Researcher: The target is interleukin-1 family member 10 from Lagomorpha: MCSLPMARYYIIKDADQKVLYIRDGQLLVGDPDVDKCSAEKICILPNRDLDRTKVPILLGTQGGSRCLACVETEAGPSLQLEDVNIEDLYKGGEEATRFTFFQSSLGSAFRLEAAAWPGWFVSGPAEPEQPVQLTKESEPTARTEFYFEQSR

The starting minibinder is: GSEEEDEEILRIAKKIIKEMKEHKSPDADAAQDLYDMAKKAGKEERKELIEDLQFWALAFLLRYLQ

Backbone model:
Amino acid sequence: MCSLPMARYYIIKDADQKVLYIRDGQLLVGDPDVDKCSAEKICILPNRDLDRTKVPILLGTQGGSRCLACVETEAGPSLQLEDVNIEDLYKGGEEATRFTFFQSSLGSAFRLEAAAWPGWFVSGPAEPEQPVQLTKESEPTARTEFYFEQSR
Amino acid sequence: GSEEEDEEILRIAKKIIKEMKEHKSPDADAAQDLYDMAKKAGKEERKELIEDLQFWALAFLLRYLQ
């Protein structure tokens, strides 16, 4: 559990009511009724070093010991969970831009844009049991809309 | 002074938190917790709590104005 009192926890769902969850070190999207998964309580803290009007946030596992990160690959930017404490990123002891997402509203949903890769958004996989990924805003089939439900 | 600025920020934040609750914002409880902590905090801790409170209040206002 992240020890900072200002850390907030959310269950994150997609438009189909599937939840974000952790399996085998990966952040996946699944149906809790079918896929035998339970929602991860995503730990969220702001990145205070970036323009706050863009709502820059860090996303970690419930214990805060791993964070969602953008990485460069031969196929373009991608996502992975990295072993880094969200508290260290929040306190500014490590470069945090690769771990930062801009939370923007779209109706009652939110989109998460990678701060390190403008125009690329967190998206749910097209295929079951695949991890979340980054897609360009122009991709017409991208599943980039998420719903945040506060959990304690 | 700086103490007076903190009190004014907290006064405004209290009004925004009321709006967050009325609109059922998912961040209303977080903002309330930060406000309560900031009111009891020492000078240095309060600065950090107010920055985070302003962050969530702004996030709400951006969503509400859309």

All structures and binding outcomes here are computational estimates, and none has been measured.

Following E48K, how is the binder predicted to compare with the starting design?

Modeller: It is predicted to bind worse, so Glu48 stays. This residue in the binder's third helix forms a salt bridge with the target's Arg48. With lysine, the complex cannot be placed reliably, plausibly because attraction gives way to repulsion between positive charges.

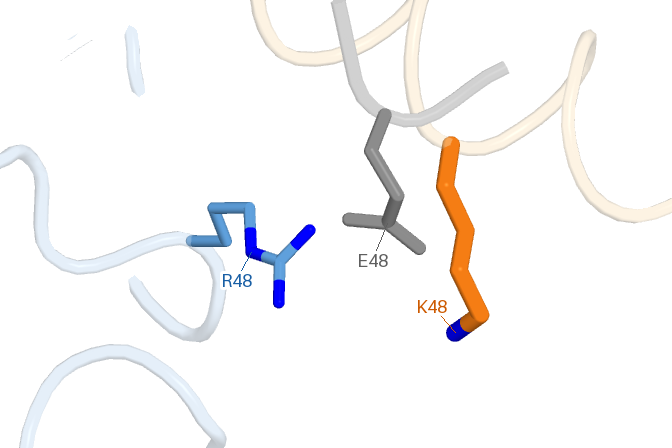
E48K beside the target's Arg48, with the old side chain gray, the new one orange and target residues blue. Dashes in these pictures mark polar contacts in a single prediction; the text follows the consensus of the predictions, so the two can differ.

Researcher: How does A30S affect recognition of the target?

Modeller: Predicted recognition improves, and the edit is kept. Ala30, in the binder's second helix, rests against the target's Arg8 and makes a backbone hydrogen bond to it. Serine preserves this and adds a hydrogen bond to the target's Gln150. A small hydroxyl seems to suit these polar surroundings.

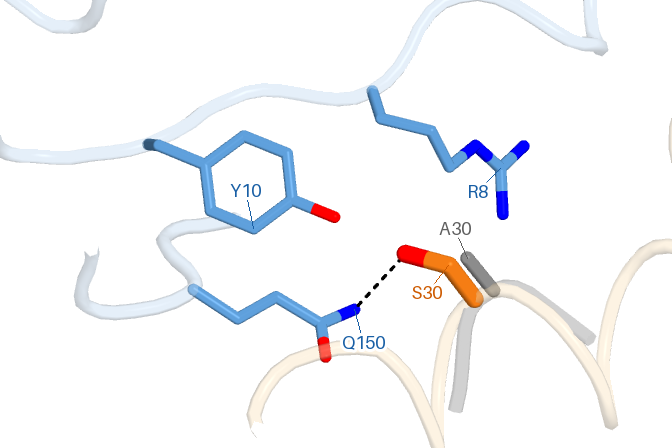
A30S with the target's Arg8, Tyr10 and Gln150.

Researcher: Would you call P26M affinity-enhancing, affinity-reducing or neutral?

Modeller: Affinity-enhancing in the prediction, so it carries forward. Pro26, in a binder loop, only grazes the target's Tyr10, Phe148 and Gln150. Methionine settles against Tyr10, Phe110 and Phe148, an aromatic patch that probably rewards its flexible, nonpolar reach. The binder's Glu48 also regains its salt bridge to the target's Arg48, which had lapsed.

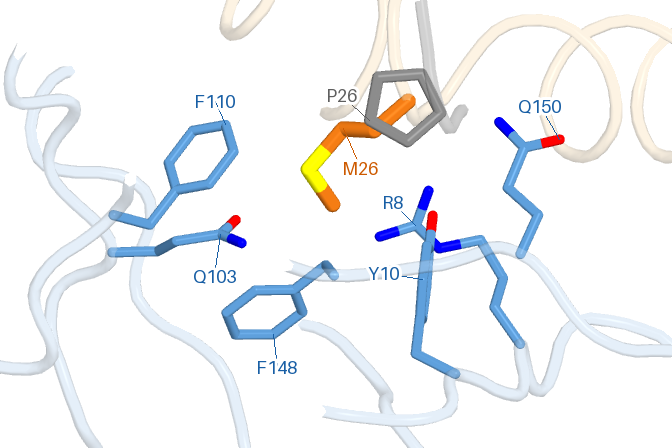
P26M with target residues including Tyr10, Phe110 and Phe148.

Researcher: Which way does affinity move with L49F?

Modeller: Predicted affinity stays about level, and Leu49 is retained. From the binder's third helix, leucine touches the target's Met6. Phenylalanine reaches Pro5 as well, but the extra contact brings no clear benefit.

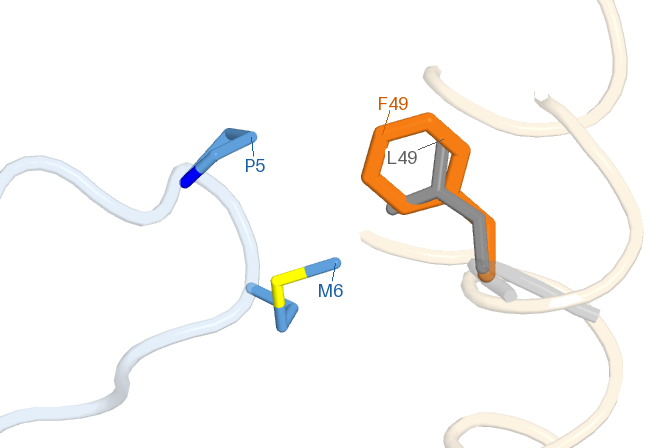
L49F with the target's Pro5 and Met6.

Researcher: With D27E, how does the binder compare with the best design so far?

Modeller: It is predicted to bind far better, and Glu27 is adopted. Asp27, in the binder's second helix, hydrogen-bonds to the target's Tyr10, whereas the longer glutamate hardly meets it. Meanwhile, the binder's Met26 gains contact with the target's Gln103. The loop may sit more comfortably, but these contacts do not explain so large a gain.

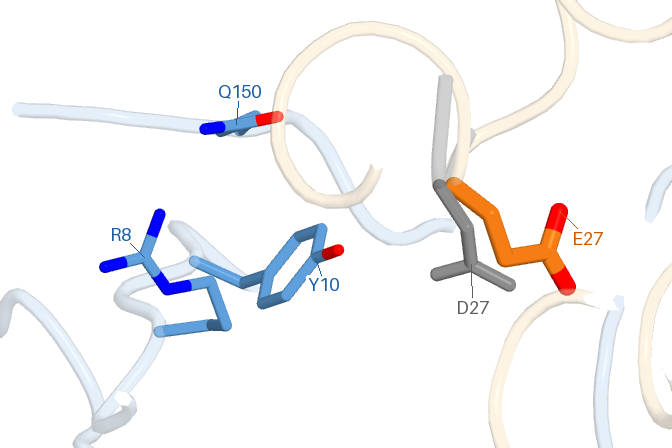
D27E with the target's Arg8, Tyr10 and Gln150.

Researcher: What does L34Y do to recognition?

Modeller: Predicted recognition suffers badly, so Leu34 stays. In the binder's second helix, it lies against the target's Met6. Tyrosine keeps that contact and hydrogen-bonds to the Met6 backbone. However, the binder's Asp33 trades its salt bridge with the target's Arg152 for contact with Arg8, and the binder's Met26 and Glu51 lose packing against the target's Gln103 and Arg48, respectively. The bulky ring may shift the whole binder.

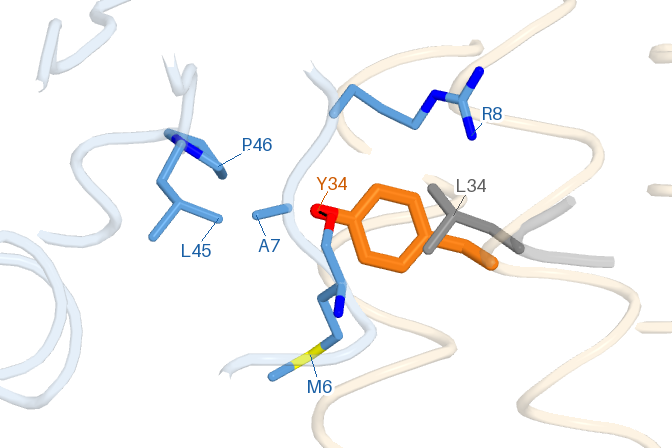
L34Y with target residues including Met6, Arg8 and Pro46.

Researcher: How would you categorise D29I?

Modeller: As strongly affinity-reducing in the model, and it is dropped. Asp29, in the binder's second helix, leans on the target's Gln150. Isoleucine leaves no dependable binding arrangement. A branched, greasy side chain may suit this polar spot poorly, though the cause is uncertain.

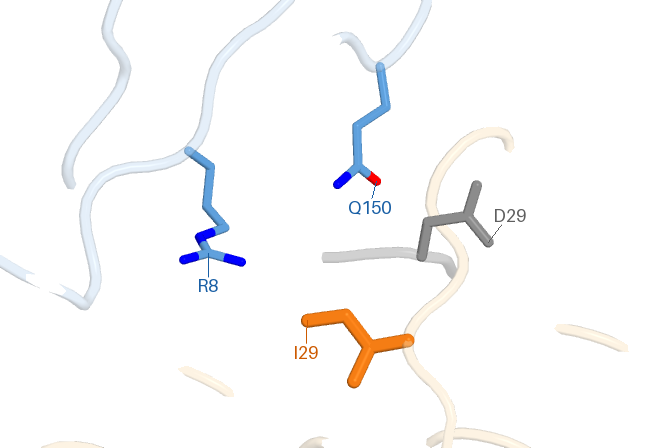
D29I overlaid on the earlier design's pose, with the target's Arg8 and Gln150.

Researcher: Where does L34F take the affinity?

Modeller: Sharply downward, by prediction, so leucine again remains. Phenylalanine touches the target's Arg8 as well as Met6, but the binder's Asp33 and Glu48 lose their salt bridges to the target's Arg152 and Arg48, respectively. Since both aromatic replacements fare poorly, ring bulk is a likelier cause than tyrosine's hydroxyl.

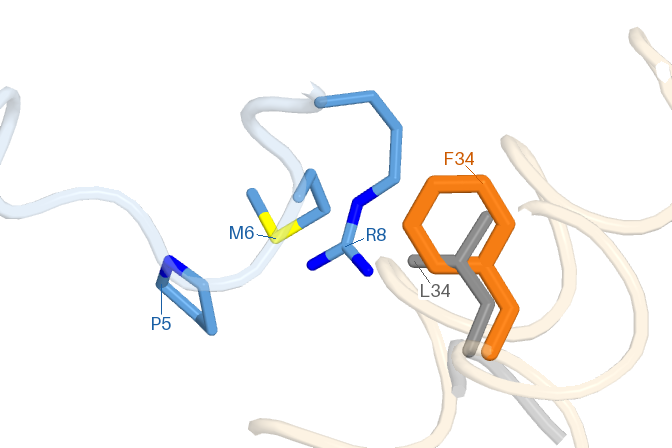
L34F with the target's Pro5, Met6 and Arg8.

Researcher: How does the M26K candidate compare with the best design so far?

Modeller: It is expected to bind far worse, and Met26 is retained. The binder's methionine lies across the target's Tyr10, Gln103, Phe110 and Phe148, with a backbone hydrogen bond to Tyr10. Lysine yields no trustworthy pose. It has similar reach, but its charged tip is probably costly to bury in this largely aromatic patch.

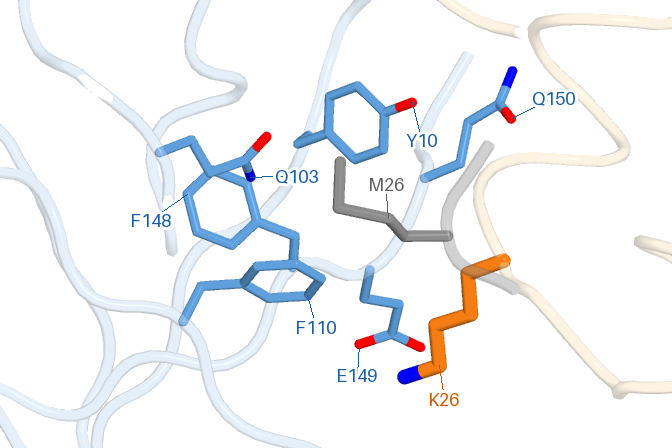
M26K overlaid on the earlier design's pose, with target residues including Tyr10, Gln103, Phe110 and Phe148.

Researcher: Can you explain the effect of F55L on recognition?

Modeller: Modelled recognition falls steeply, so Phe55 stays. From the binder's third helix, its ring nestles among the target's Pro46, Arg52, Val55, Pro56 and Ile57. With leucine, the docking becomes uncertain. Hydrophobicity alone seems insufficient here, and the broad ring probably fills space that leucine cannot.

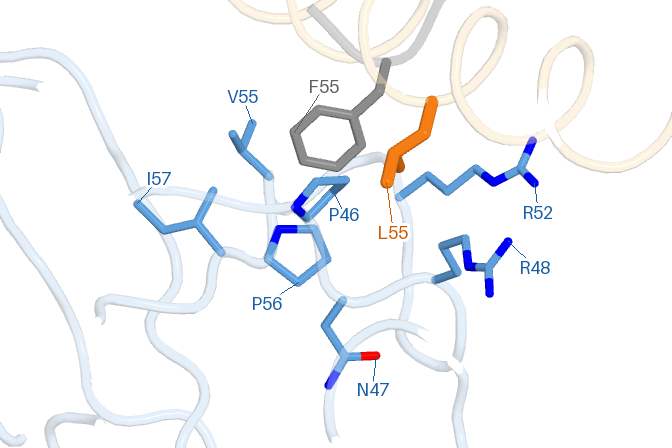
F55L with target residues including Pro46, Arg52, Val55, Pro56 and Ile57.

Researcher: Which affinity category does A59V fall into?

Modeller: It is predicted to be strongly affinity-reducing and is set aside. Ala59, in the binder's third helix, touches the target's Val55, as does the replacement. Elsewhere, the binder's Met26 loses its hydrogen bond to the target's Tyr10 and its contact with Gln103, while the binder's Glu51 loses packing against the target's Arg48. The extra bulk may wedge the surfaces apart.

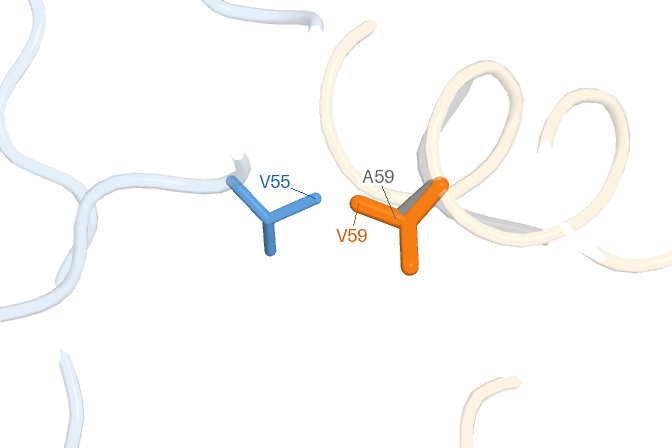
A59V with the target's Val55.

Researcher: In which direction does S30D move affinity?

Modeller: Far downward in the prediction, so Ser30 stays. The binder's serine touches the target's Arg8 and hydrogen-bonds to Tyr10 and Gln150. Aspartate still bonds to both and adds a salt bridge with Arg8, though a backbone hydrogen bond to Gln150 disappears. The contacts do not readily explain the drop, but enclosing a larger, charged group may cost more than the bridge repays.

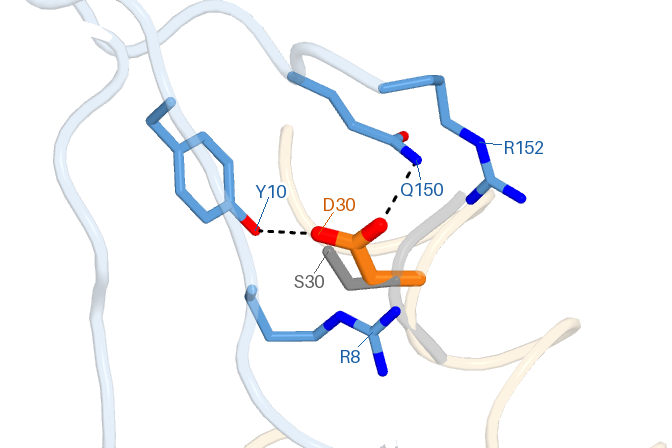
S30D with the target's Arg8, Tyr10, Gln150 and Arg152.

Researcher: Following R63Y, how does binding compare with the best design so far?

Modeller: Predicted binding is much worse, and Arg63 is kept. Near the end of the binder's third helix, it rests on the target's Ser105 and Phe110. Tyrosine retains only Ser105, which the binder's Gln66 now also touches. The binder's Met26 loses its hydrogen bond to the target's Tyr10 and contact with Gln103, and the bridge from the binder's Asp33 to the target's Arg152 breaks. A rigid ring may be unable to reach Phe110 as flexible arginine does.

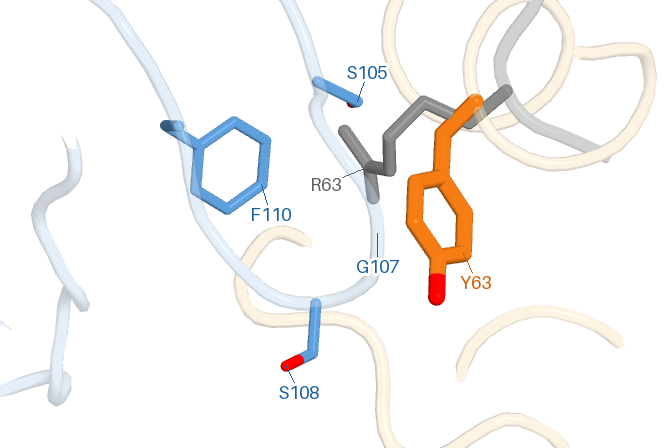
R63Y with target residues including Ser105 and Phe110.

Researcher: What happens to recognition with D52N?

Modeller: Computed recognition improves, and Asn52 carries forward. Asp52, in the binder's third helix, touches the target's Met6, Pro46 and Tyr90, hydrogen-bonds to Tyr90 and forms a salt bridge with Arg48. Asparagine gives up the bridge and the Tyr90 packing but keeps the rest. The binder's Glu48 loses a backbone hydrogen bond to the target's Arg48 yet gains contact with Met6 and Tyr90, and the binder's Asp33 gains a hydrogen bond to the target's Gln150. A neutral amide may sit more easily against this partly nonpolar surface.

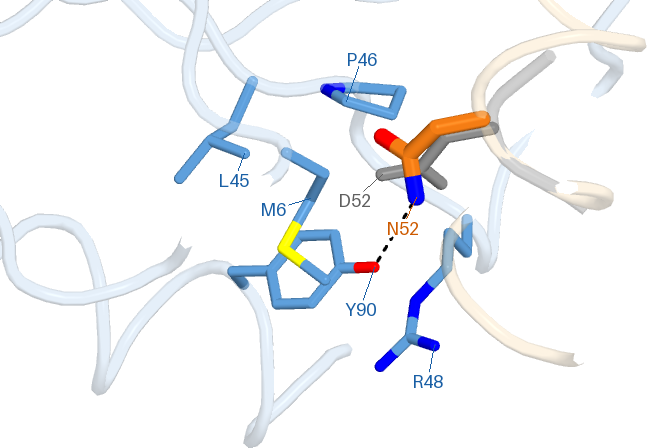
D52N with target residues including Met6, Pro46, Arg48 and Tyr90.

Researcher: Is A59E affinity-enhancing, affinity-reducing or neutral?

Modeller: Strongly affinity-reducing, as modelled, so Ala59 remains. Where the binder's alanine meets the target's Val55, glutamate introduces bulk and charge, and no convincing complex emerges. Together with the valine result, this suggests there is little spare room.

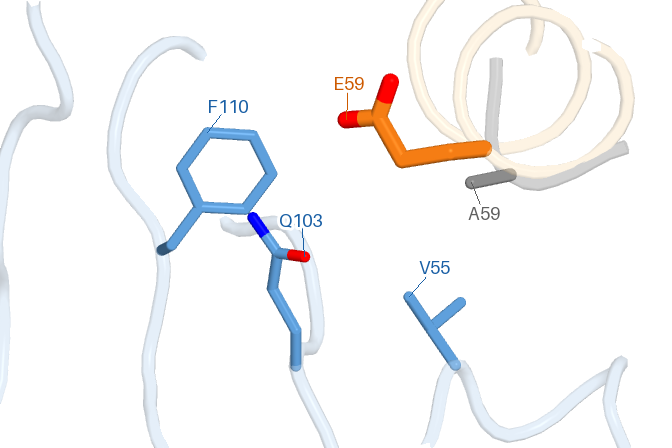
A59E with the target's Val55, Gln103 and Phe110.

Researcher: Which way does affinity go with M26P?

Modeller: Downward in the prediction, and Met26 stays. Restoring proline to the binder's loop keeps contact with the target's Phe110 and Phe148, but loses Gln103 and Tyr10, including the backbone hydrogen bond. Its compact ring apparently covers too little of the patch.

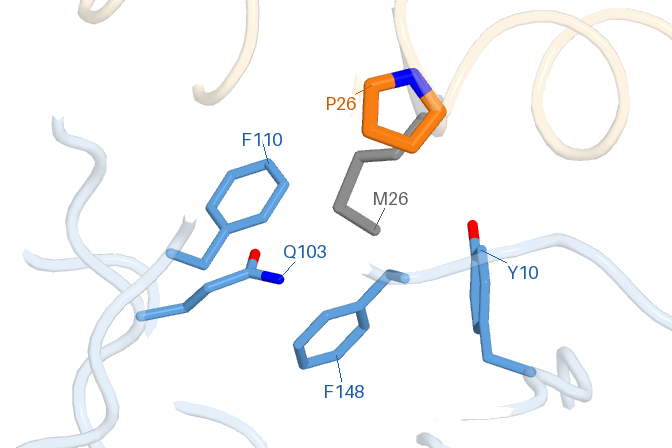
M26P with the target's Tyr10, Gln103, Phe110 and Phe148.

Researcher: Which design is best overall?

Modeller: The one carrying P26M+D27E+A30S+D52N, which has a confidently modelled interface and is predicted to bind far better than the start: GSEEEDEEILRIAKKIIKEMKEHKSMEADSAQDLYDMAKKAGKEERKELIENLQFWALAFLLRYLQ

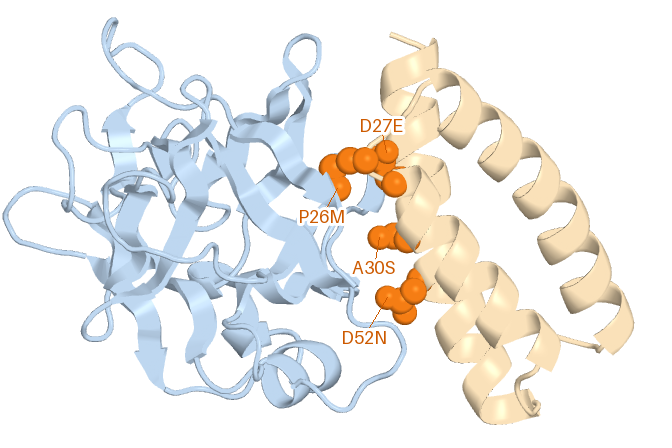
The final complex, with the target pale blue, the binder pale orange and side chains that differ from the start as orange spheres.

Researcher: What does this target want from a binder?

Modeller: The predictions favor well-fitted nonpolar side chains. On the binder, that means flexible Met26 over the target's Tyr10, Phe110 and Phe148, aromatic Phe55 among its Pro46, Val55, Pro56 and Ile57, Leu34 against its Met6, and tiny Ala59 against its Val55.

For the binder's polar positions, they favor small, neutral Ser30 near the target's Tyr10 and Gln150, and neutral Asn52 bonding to its Tyr90. They also favor acidic Glu48 facing the target's Arg48, Asp29 beside its Gln150, and long Arg63 reaching its Phe110. Glu27 is preferred to aspartate, for reasons that remain unclear.

At binder positions, the predictions argue against lysine at 26 or 48, proline at 26, isoleucine at 29, aspartate at 30, aromatic rings at 34 or 63, a smaller side chain at 55 and a larger one at 59. An added hydrogen bond or salt bridge can accompany much weaker predicted binding, so each is best judged by how the whole interface responds.